The starting design is a 74-residue minibinder whose three helices and connecting loops lie against the strands and an adjoining loop of its target, a polyketide cyclase from Streptomyces.

Target sequence: MSTIDYATVIDAEADRVWGVLRRFGDIATWFPAVTQSAIEDGLPQSTVGSVRSMVLSDGNPLRERLLSMDDGNRTLSYGFENASMPYDDFVLTVQLVPLDDGPRTFIRWTAHFDVQPQHDRETNIRALRDLITEGDASLHAFFRDGRDH

Starting binder sequence: MTEEQREFAEMLIEPLADLSSKSLRKILRVYQKAVAEKPSDNMEKLEEIITRIEELLEENRERRERNGEPPEDD

Helix 1 rests on target Tyr6 and Ala7, and the following loop meets target Leu99, Asp101 and Arg104. Helix 2 runs from target Asp100 across Phe106 and Arg108, while the next loop and helix 3 reach target Thr3 and Asp5. Nothing here is measured: the structures are predicted, and every effect on binding is a computed judgment of the modelled interface. Each step edits the running best, initially the starting design, and is compared with it.

Step 1 combines p.Leu12Asn, p.Leu19Ser, p.Lys26Met and p.Ile27Ser. Leu12 touches target Ala7, Leu19 and Ile27 share target Leu99, Ile27 also covers target Phe106, and Lys26 pairs with target Asp100. Computed binding goes down sharply, and the variant cannot be placed reliably. Losing so much nonpolar surface is a likely cause, though no single edit is isolated.

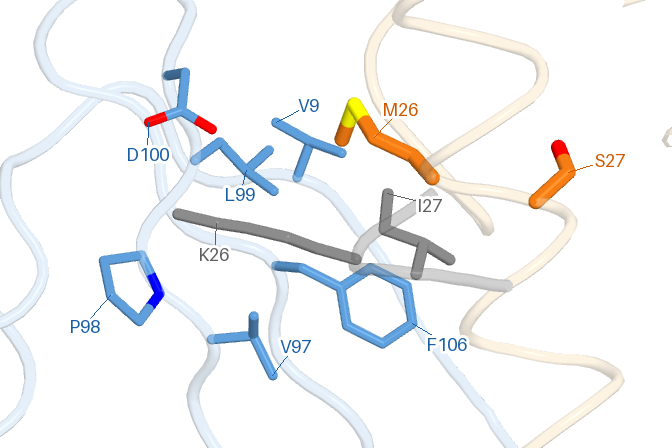
Edits p.Ile27Ser and p.Lys26Met are laid onto the earlier pose, with old side chains gray, new ones orange and target residues, including Leu99, Asp100 and Phe106, blue. Each close-up shows one of several predicted models, with close polar atoms joined by dashes; the text follows the consensus of the predictions, so the two can differ.

Step 2, p.Ser20Asp, replaces a loop serine whose backbone and side chain both hydrogen-bond to target Asp101. The variant is predicted to bind worse. The backbone bond survives, but binder Ser23 loses its bond to target Asp101, and the new carboxylate sits close to that acid and probably repels it.

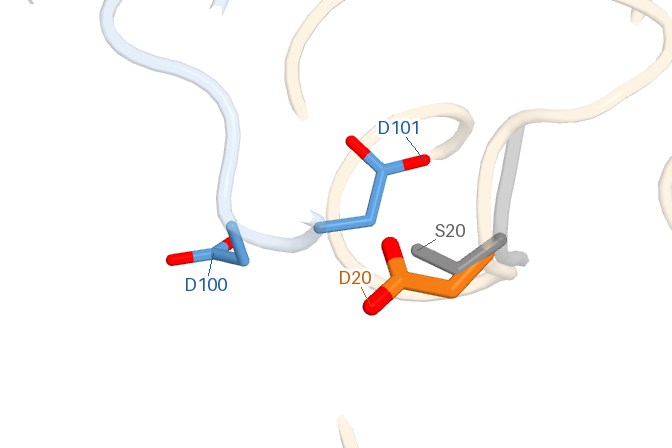
Edit p.Ser20Asp is shown with target Asp100 and Asp101.

Step 3 makes p.Met11Ala, p.Asp18Phe, p.Ser20Ala and p.Asn42Thr, at residues touching target Tyr6, Arg104, Asp101 and Thr3, respectively. Computed binding holds about level. Ala11 only grazes its partner and the Asp18 salt bridge disappears, while Ala20 keeps the backbone bond and binder Glu4 pairs with target Arg129. The lost contacts seem either minor or compensated.

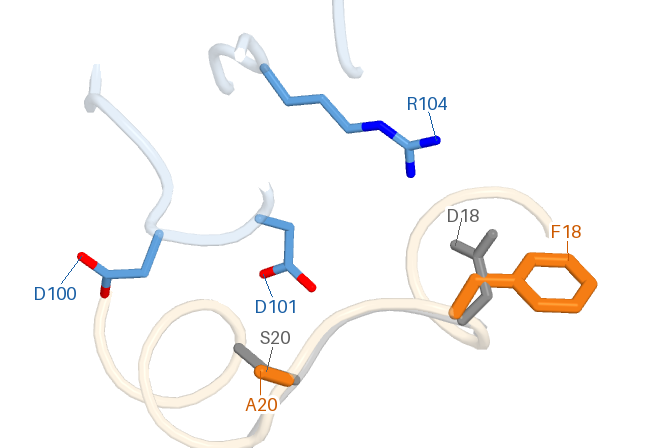
Edits p.Ser20Ala and p.Asp18Phe appear with target Asp101 and Arg104.

Step 4 introduces p.Leu12Ala, p.Ser20Phe, p.Lys22Arg and p.Asp41Lys. The first three sites contact target Ala7, Asp101 and Asp100, and Asp41 brushes the target's N-terminus. The set is computed to be unfavorable. Arg22 forms a salt bridge with target Asp100, but the binder shifts and its Lys45 releases the backbone of target Asp5. Thinner packing at Ala12 or the bulk of Phe20 may contribute.

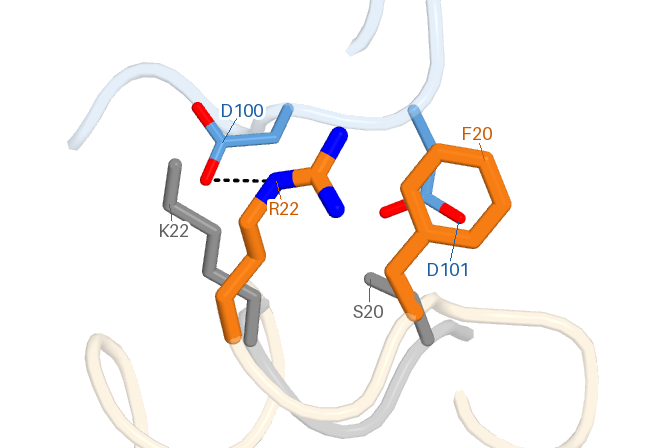
Edits p.Ser20Phe and p.Lys22Arg appear with target Asp100 and Asp101.

Step 5 applies p.Met11Val, p.Leu19Lys, p.Ala34Trp and p.Lys45His. Met11 lies on target Tyr6, Leu19 on target Leu99 and Asp101, Ala34 grazes target Arg108, and Lys45 bonds to the target Asp5 backbone. Computed binding goes down. Trp34 gains packing around target Arg108, but His45 lacks the backbone bond, and Lys19 leaves target Leu99 and sits near target Arg104, where repulsion is plausible.

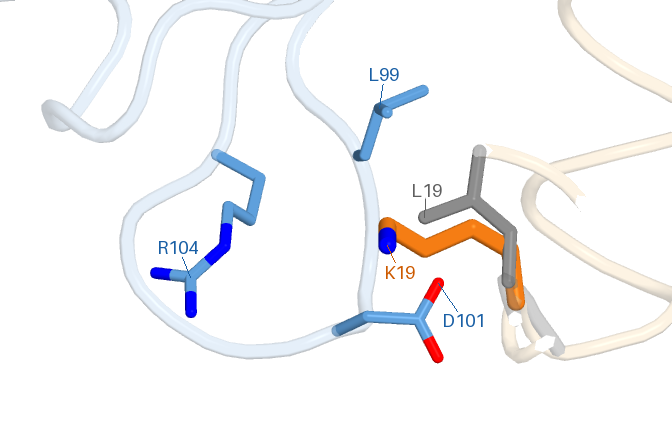
Edit p.Leu19Lys is drawn with target Leu99, Asp101 and Arg104.

Step 6 comprises p.Lys26Arg, p.Val30Leu, p.Asp41Val and p.Asn42His. Lys26 pairs with target Asp100, Val30 leans on target Arg108, and the two loop residues lie by the target's N-terminus. This design is predicted to bind worse. Leu30 reaches target Gln95 and His42 bonds to target Asp5, but the pose moves. Losing the Lys26 salt bridge and binder Lys45's hydrogen bond may outweigh those gains.

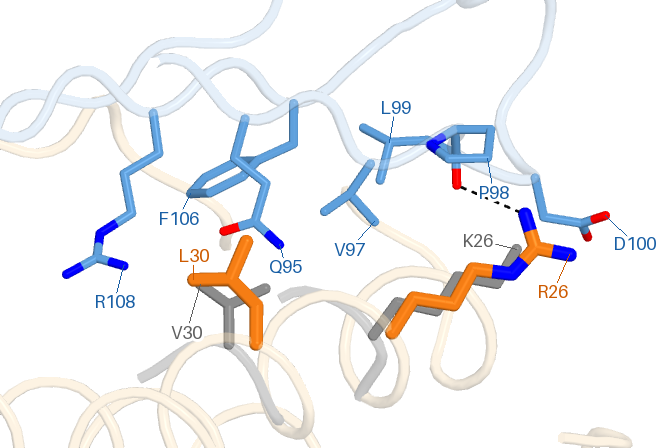
Edits p.Lys26Arg and p.Val30Leu appear with target Gln95, Asp100 and Arg108.

Step 7 makes p.Pro15Val, p.Leu16Ile, p.Leu19Phe and p.Ser20Pro around the end of helix 1. Pro15 has no stable partner, Leu16 grazes target Val9, and Leu19 and Ser20 meet target Asp101. The variant is predicted to bind about equally well. Val15 and Phe19 reach target Val9, and Phe19 retains target Leu99, perhaps offsetting the hydrogen bonds that proline cannot donate.

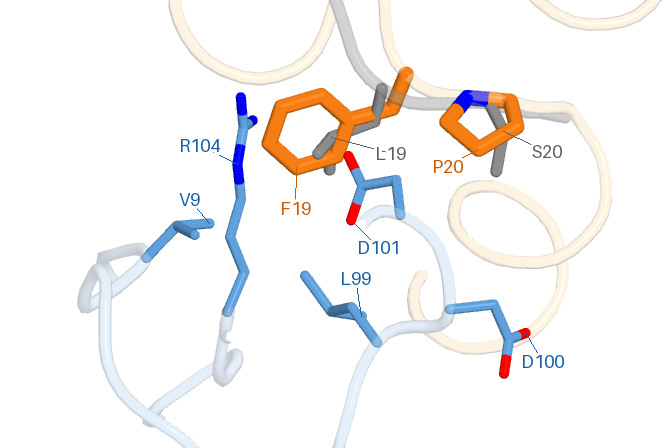
Edits p.Leu19Phe and p.Ser20Pro appear with target Val9, Leu99 and Asp101.

Step 8 joins p.Glu7Ile, p.Asp18Pro, p.Ser20Arg and p.Asn42Thr. Glu7 makes no lasting contact, and the others touch target Arg104, Asp101 and Thr3, respectively. The combination is computed to be roughly neutral. Pro18 gives up the salt bridge and Arg20 keeps the backbone bond, again suggesting some tolerance at these loop positions.

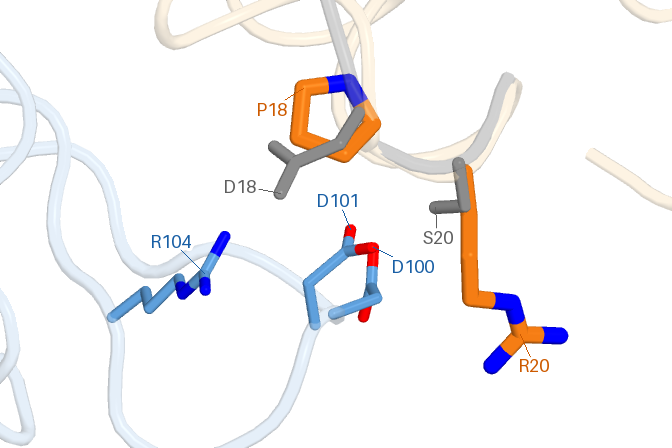
Edits p.Ser20Arg and p.Asp18Pro appear with target Asp101 and Arg104.

Step 9, p.Lys22Arg, alters a helix 2 lysine resting against target Asp100. Computed binding is essentially unchanged. Arginine adds a salt bridge there, which may be worth little because water competes for both charges.

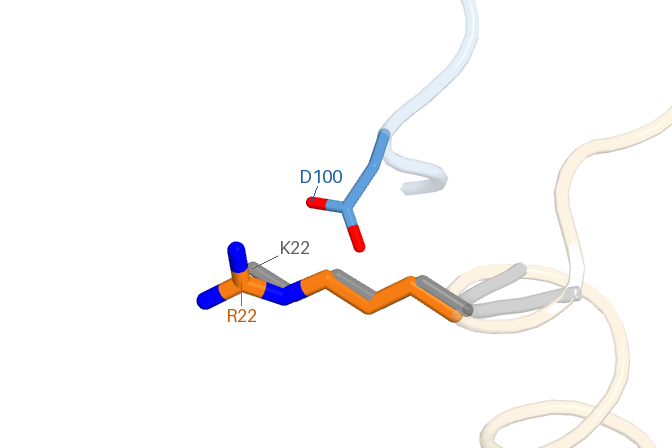
Edit p.Lys22Arg is shown with target Asp100.

Step 10 introduces p.Leu12Ile, p.Leu19Met, p.Tyr31Trp and p.Asp41Glu. The leucines touch target Ala7 and Leu99, Tyr31 covers target Phe106 and Arg108, and Asp41 skims the target's N-terminus. The result is predicted to bind far worse. Met19 extends to target Val9, Trp31 reaches target Asp5 and Glu41 pairs with target Arg121, while binder Val30 leaves target Arg108. These mostly added contacts do not explain the drop.

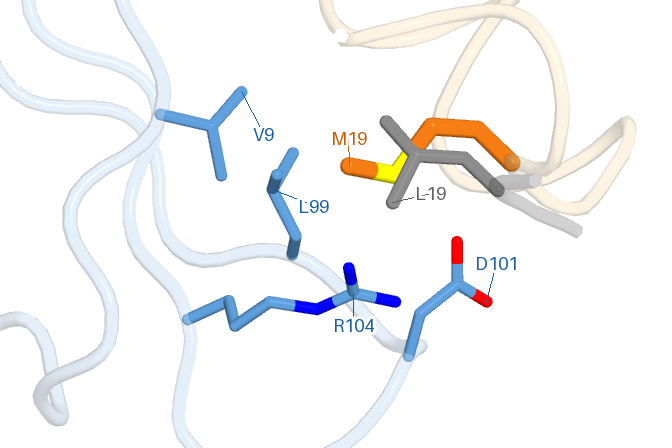
Edit p.Leu19Met is drawn with target Val9, Leu99, Asp101 and Arg104.

Step 11, p.Glu4Asp, shortens a helix 1 residue without a consistent partner in the running best. Computed binding stays about the same. Asp4 also finds no partner, which probably accounts for the lack of effect.

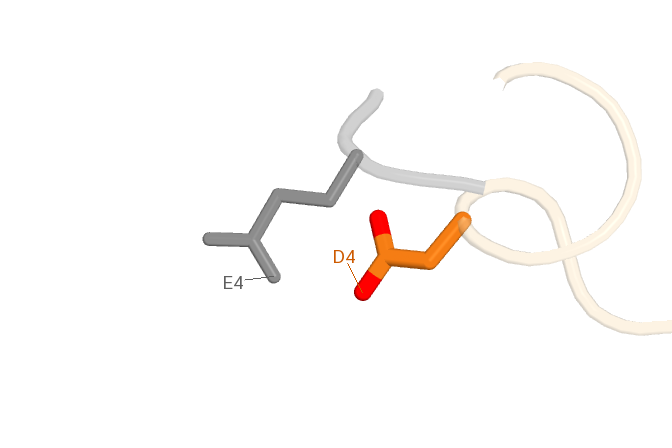
Edit p.Glu4Asp is shown with no target residue near enough to draw.

Step 12 combines p.Met11Tyr, p.Ile27Arg, p.Asp41Lys and p.Leu46Asn. Met11 touches target Tyr6 and Ile27 covers target Leu99 and Phe106, while Asp41 and Leu46 make only glancing contacts. The set is computed to be strongly unfavorable, and no dependable pose emerges. A charge facing the nonpolar patch from position 27 is a likely, but unisolated, cause.

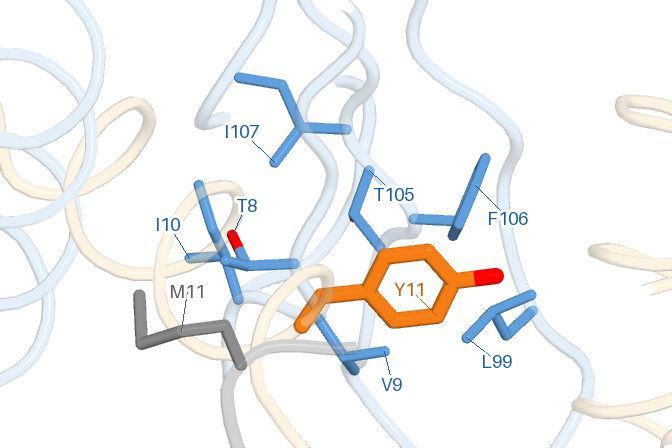
Edit p.Met11Tyr is laid onto the earlier pose, with target Thr8, Val9 and Phe106.

Step 13, p.Pro15Gln, replaces a helix 1 proline that has no stable contact with the target. Computed binding goes up, and this variant becomes the running best. Gln15 lies against target Thr8 and Val9 and hydrogen-bonds to the latter's backbone. Binder Phe8 also settles on target Ala7, and binder Glu4 pairs with target Arg129. The long amide probably helps by reaching a free backbone group on the strand, and removing proline may steady the helix.

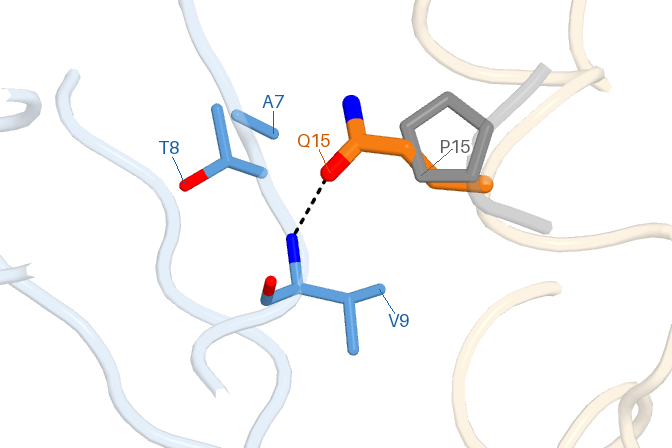
Edit p.Pro15Gln is shown with target Ala7, Thr8 and Val9.

Step 14 applies p.Leu19Arg, p.Ile27Lys, p.Val30Arg and p.Leu46Ser. The first three sites together cover target Leu99, Phe106 and Arg108, and Leu46 grazes target Asp5. The variant is predicted to bind much worse, and its placement is uncertain. Positive side chains probably suit this nonpolar surface poorly, especially with target arginines bordering it.

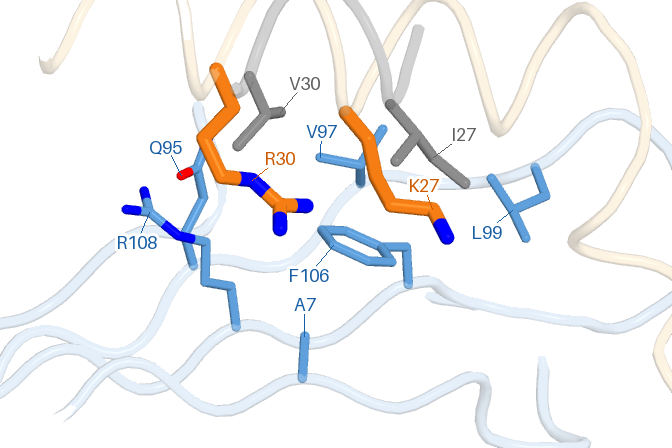
Edits p.Val30Arg and p.Ile27Lys are laid onto the earlier pose, with target Leu99, Phe106 and Arg108.

Step 15 makes p.Gln15Ser, p.Ser20Lys, p.Ser23Arg and p.Asp41Asn. In the running best, Gln15 hydrogen-bonds to target Val9, both serines to target Asp101, and Asp41 to target Thr3. Computed binding goes down steeply, leaving no trustworthy pose. Ser15 may be too short to reach the strand, and Arg23 too bulky to fit against the target loop despite its complementary charge.

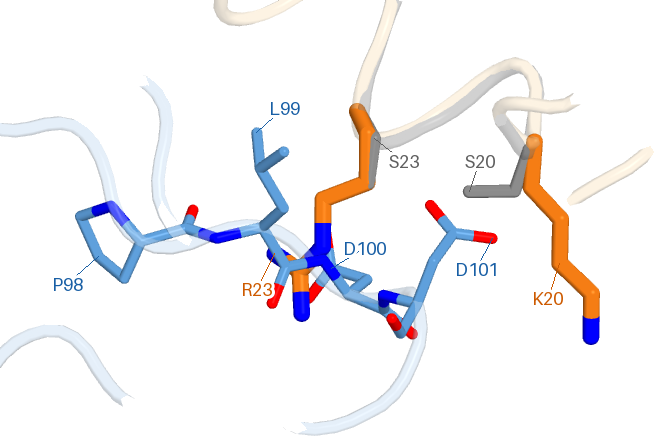
Edits p.Ser23Arg and p.Ser20Lys are laid onto the earlier pose, with target Asp100 and Asp101.

Step 16 comprises p.Glu4Asp, p.Lys22Met, p.Lys26Gln and p.Leu46Tyr. Glu4 pairs with target Arg129, both lysines meet target Asp100, and Leu46 brushes target Asp5. Together they are computed to be about neutral. Asp4 keeps its salt bridge, Gln26 loses that of Lys26 but still bonds to the target Pro98 backbone, and Tyr46 bonds to target Asp5. Gains and losses may cancel.

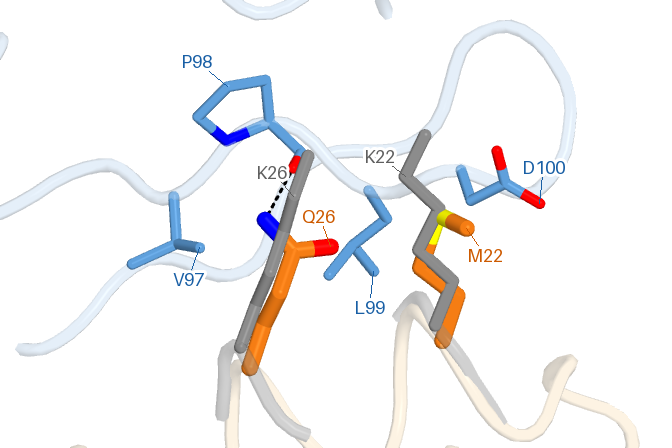
Edits p.Lys26Gln and p.Lys22Met appear with target Val97, Pro98 and Asp100.

Step 17, p.Asp18Pro, changes the loop residue paired with target Arg104. The design is predicted to bind much as before. Pro18 merely grazes target Asp101, so the lost salt bridge appears to contribute little.

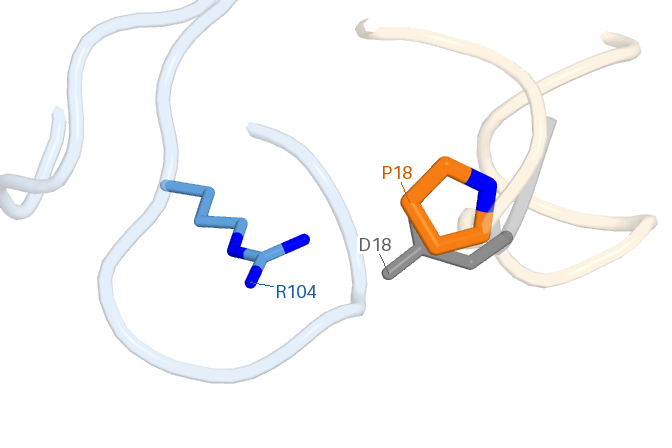
Edit p.Asp18Pro is drawn with target Arg104.

Step 18, p.Pro39His, alters a residue with no regular partner in the loop after helix 2. Computed binding hardly moves. His39 skims target Thr3 and His112, probably too lightly to matter.

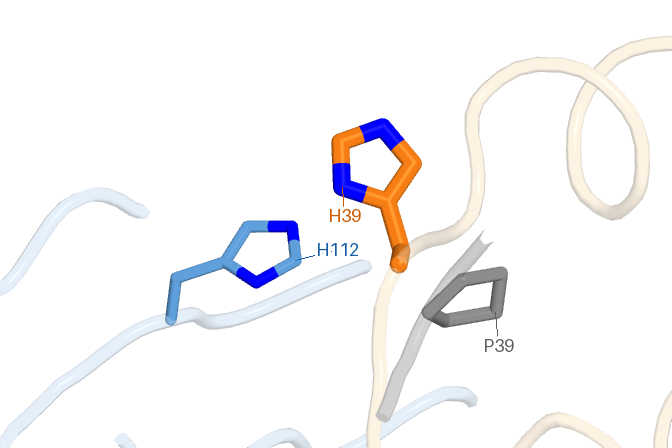
Edit p.Pro39His is shown with target His112.

Step 19 combines p.Pro39His, p.Asn42Val, p.Lys45Met and p.Leu46Asn. Pro39 is unengaged, Asn42 grazes target Thr3 and Asp5, Lys45 bonds to the backbone of that aspartate, and Leu46 brushes it. The variant is predicted to bind better and becomes the running best. His39 rests on target His112, Val42 on target Thr3 and Met45 on target Asp5, to which Asn46 hydrogen-bonds. Binder Glu4 moves its salt bridge from target Arg129 to Arg126. A closer fit along these strands is the likely reason. Since p.Pro39His alone is neutral, the gain seems to need at least one of its companions.

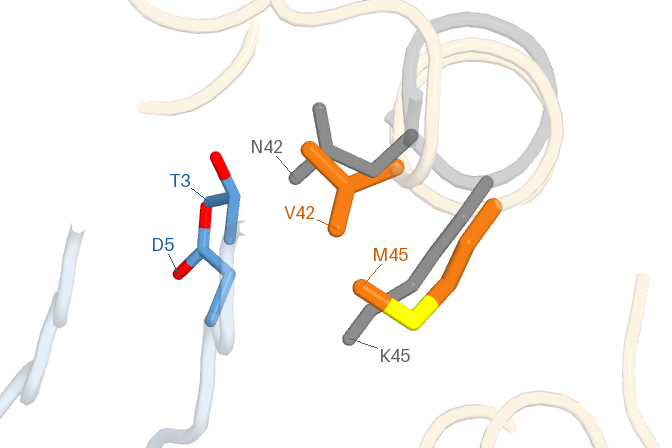
Edits p.Asn42Val and p.Lys45Met appear with target Thr3 and Asp5.

The overall best design carries p.Pro15Gln, p.Pro39His, p.Asn42Val, p.Lys45Met and p.Leu46Asn. It is predicted to bind far better than the starting design, and its interface is modelled with confidence.

Final binder sequence: MTEEQREFAEMLIEQLADLSSKSLRKILRVYQKAVAEKHSDVMEMNEEIITRIEELLEENRERRERNGEPPEDD

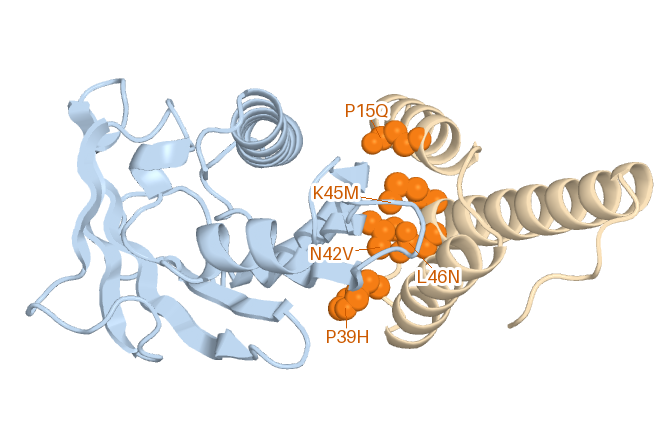
The final complex shows the target in pale blue and the binder in pale orange, with side chains that differ from the start as orange spheres.

The predictions favor a nonpolar center, with binder Leu19, Ile27, Val30 and Tyr31 covering target Leu99, Phe106 and Arg108. Every variant with a polar or charged residue at binder position 19 or 27 is predicted to bind worse, although each carries other edits. Added bulk is no guarantee either, as the set containing Met19 and Trp31 also fares badly.

At the target's acidic Asp100 and Asp101 loop, the predictions favor keeping the small hydrogen-bonding Ser23 on the binder and avoiding an acid at position 20. Removing the salt bridge at binder position 18, or adding one at 22, changes computed binding little.

The predicted gains come from uncharged side chains fitted mainly to the target's N-terminal strand. These are a glutamine at binder position 15 reaching the target Val9 backbone and, as a group, binder His39, Val42 and Met45 packing against target His112, Thr3 and Asp5, with the amide of binder Asn46 hydrogen-bonded to that aspartate.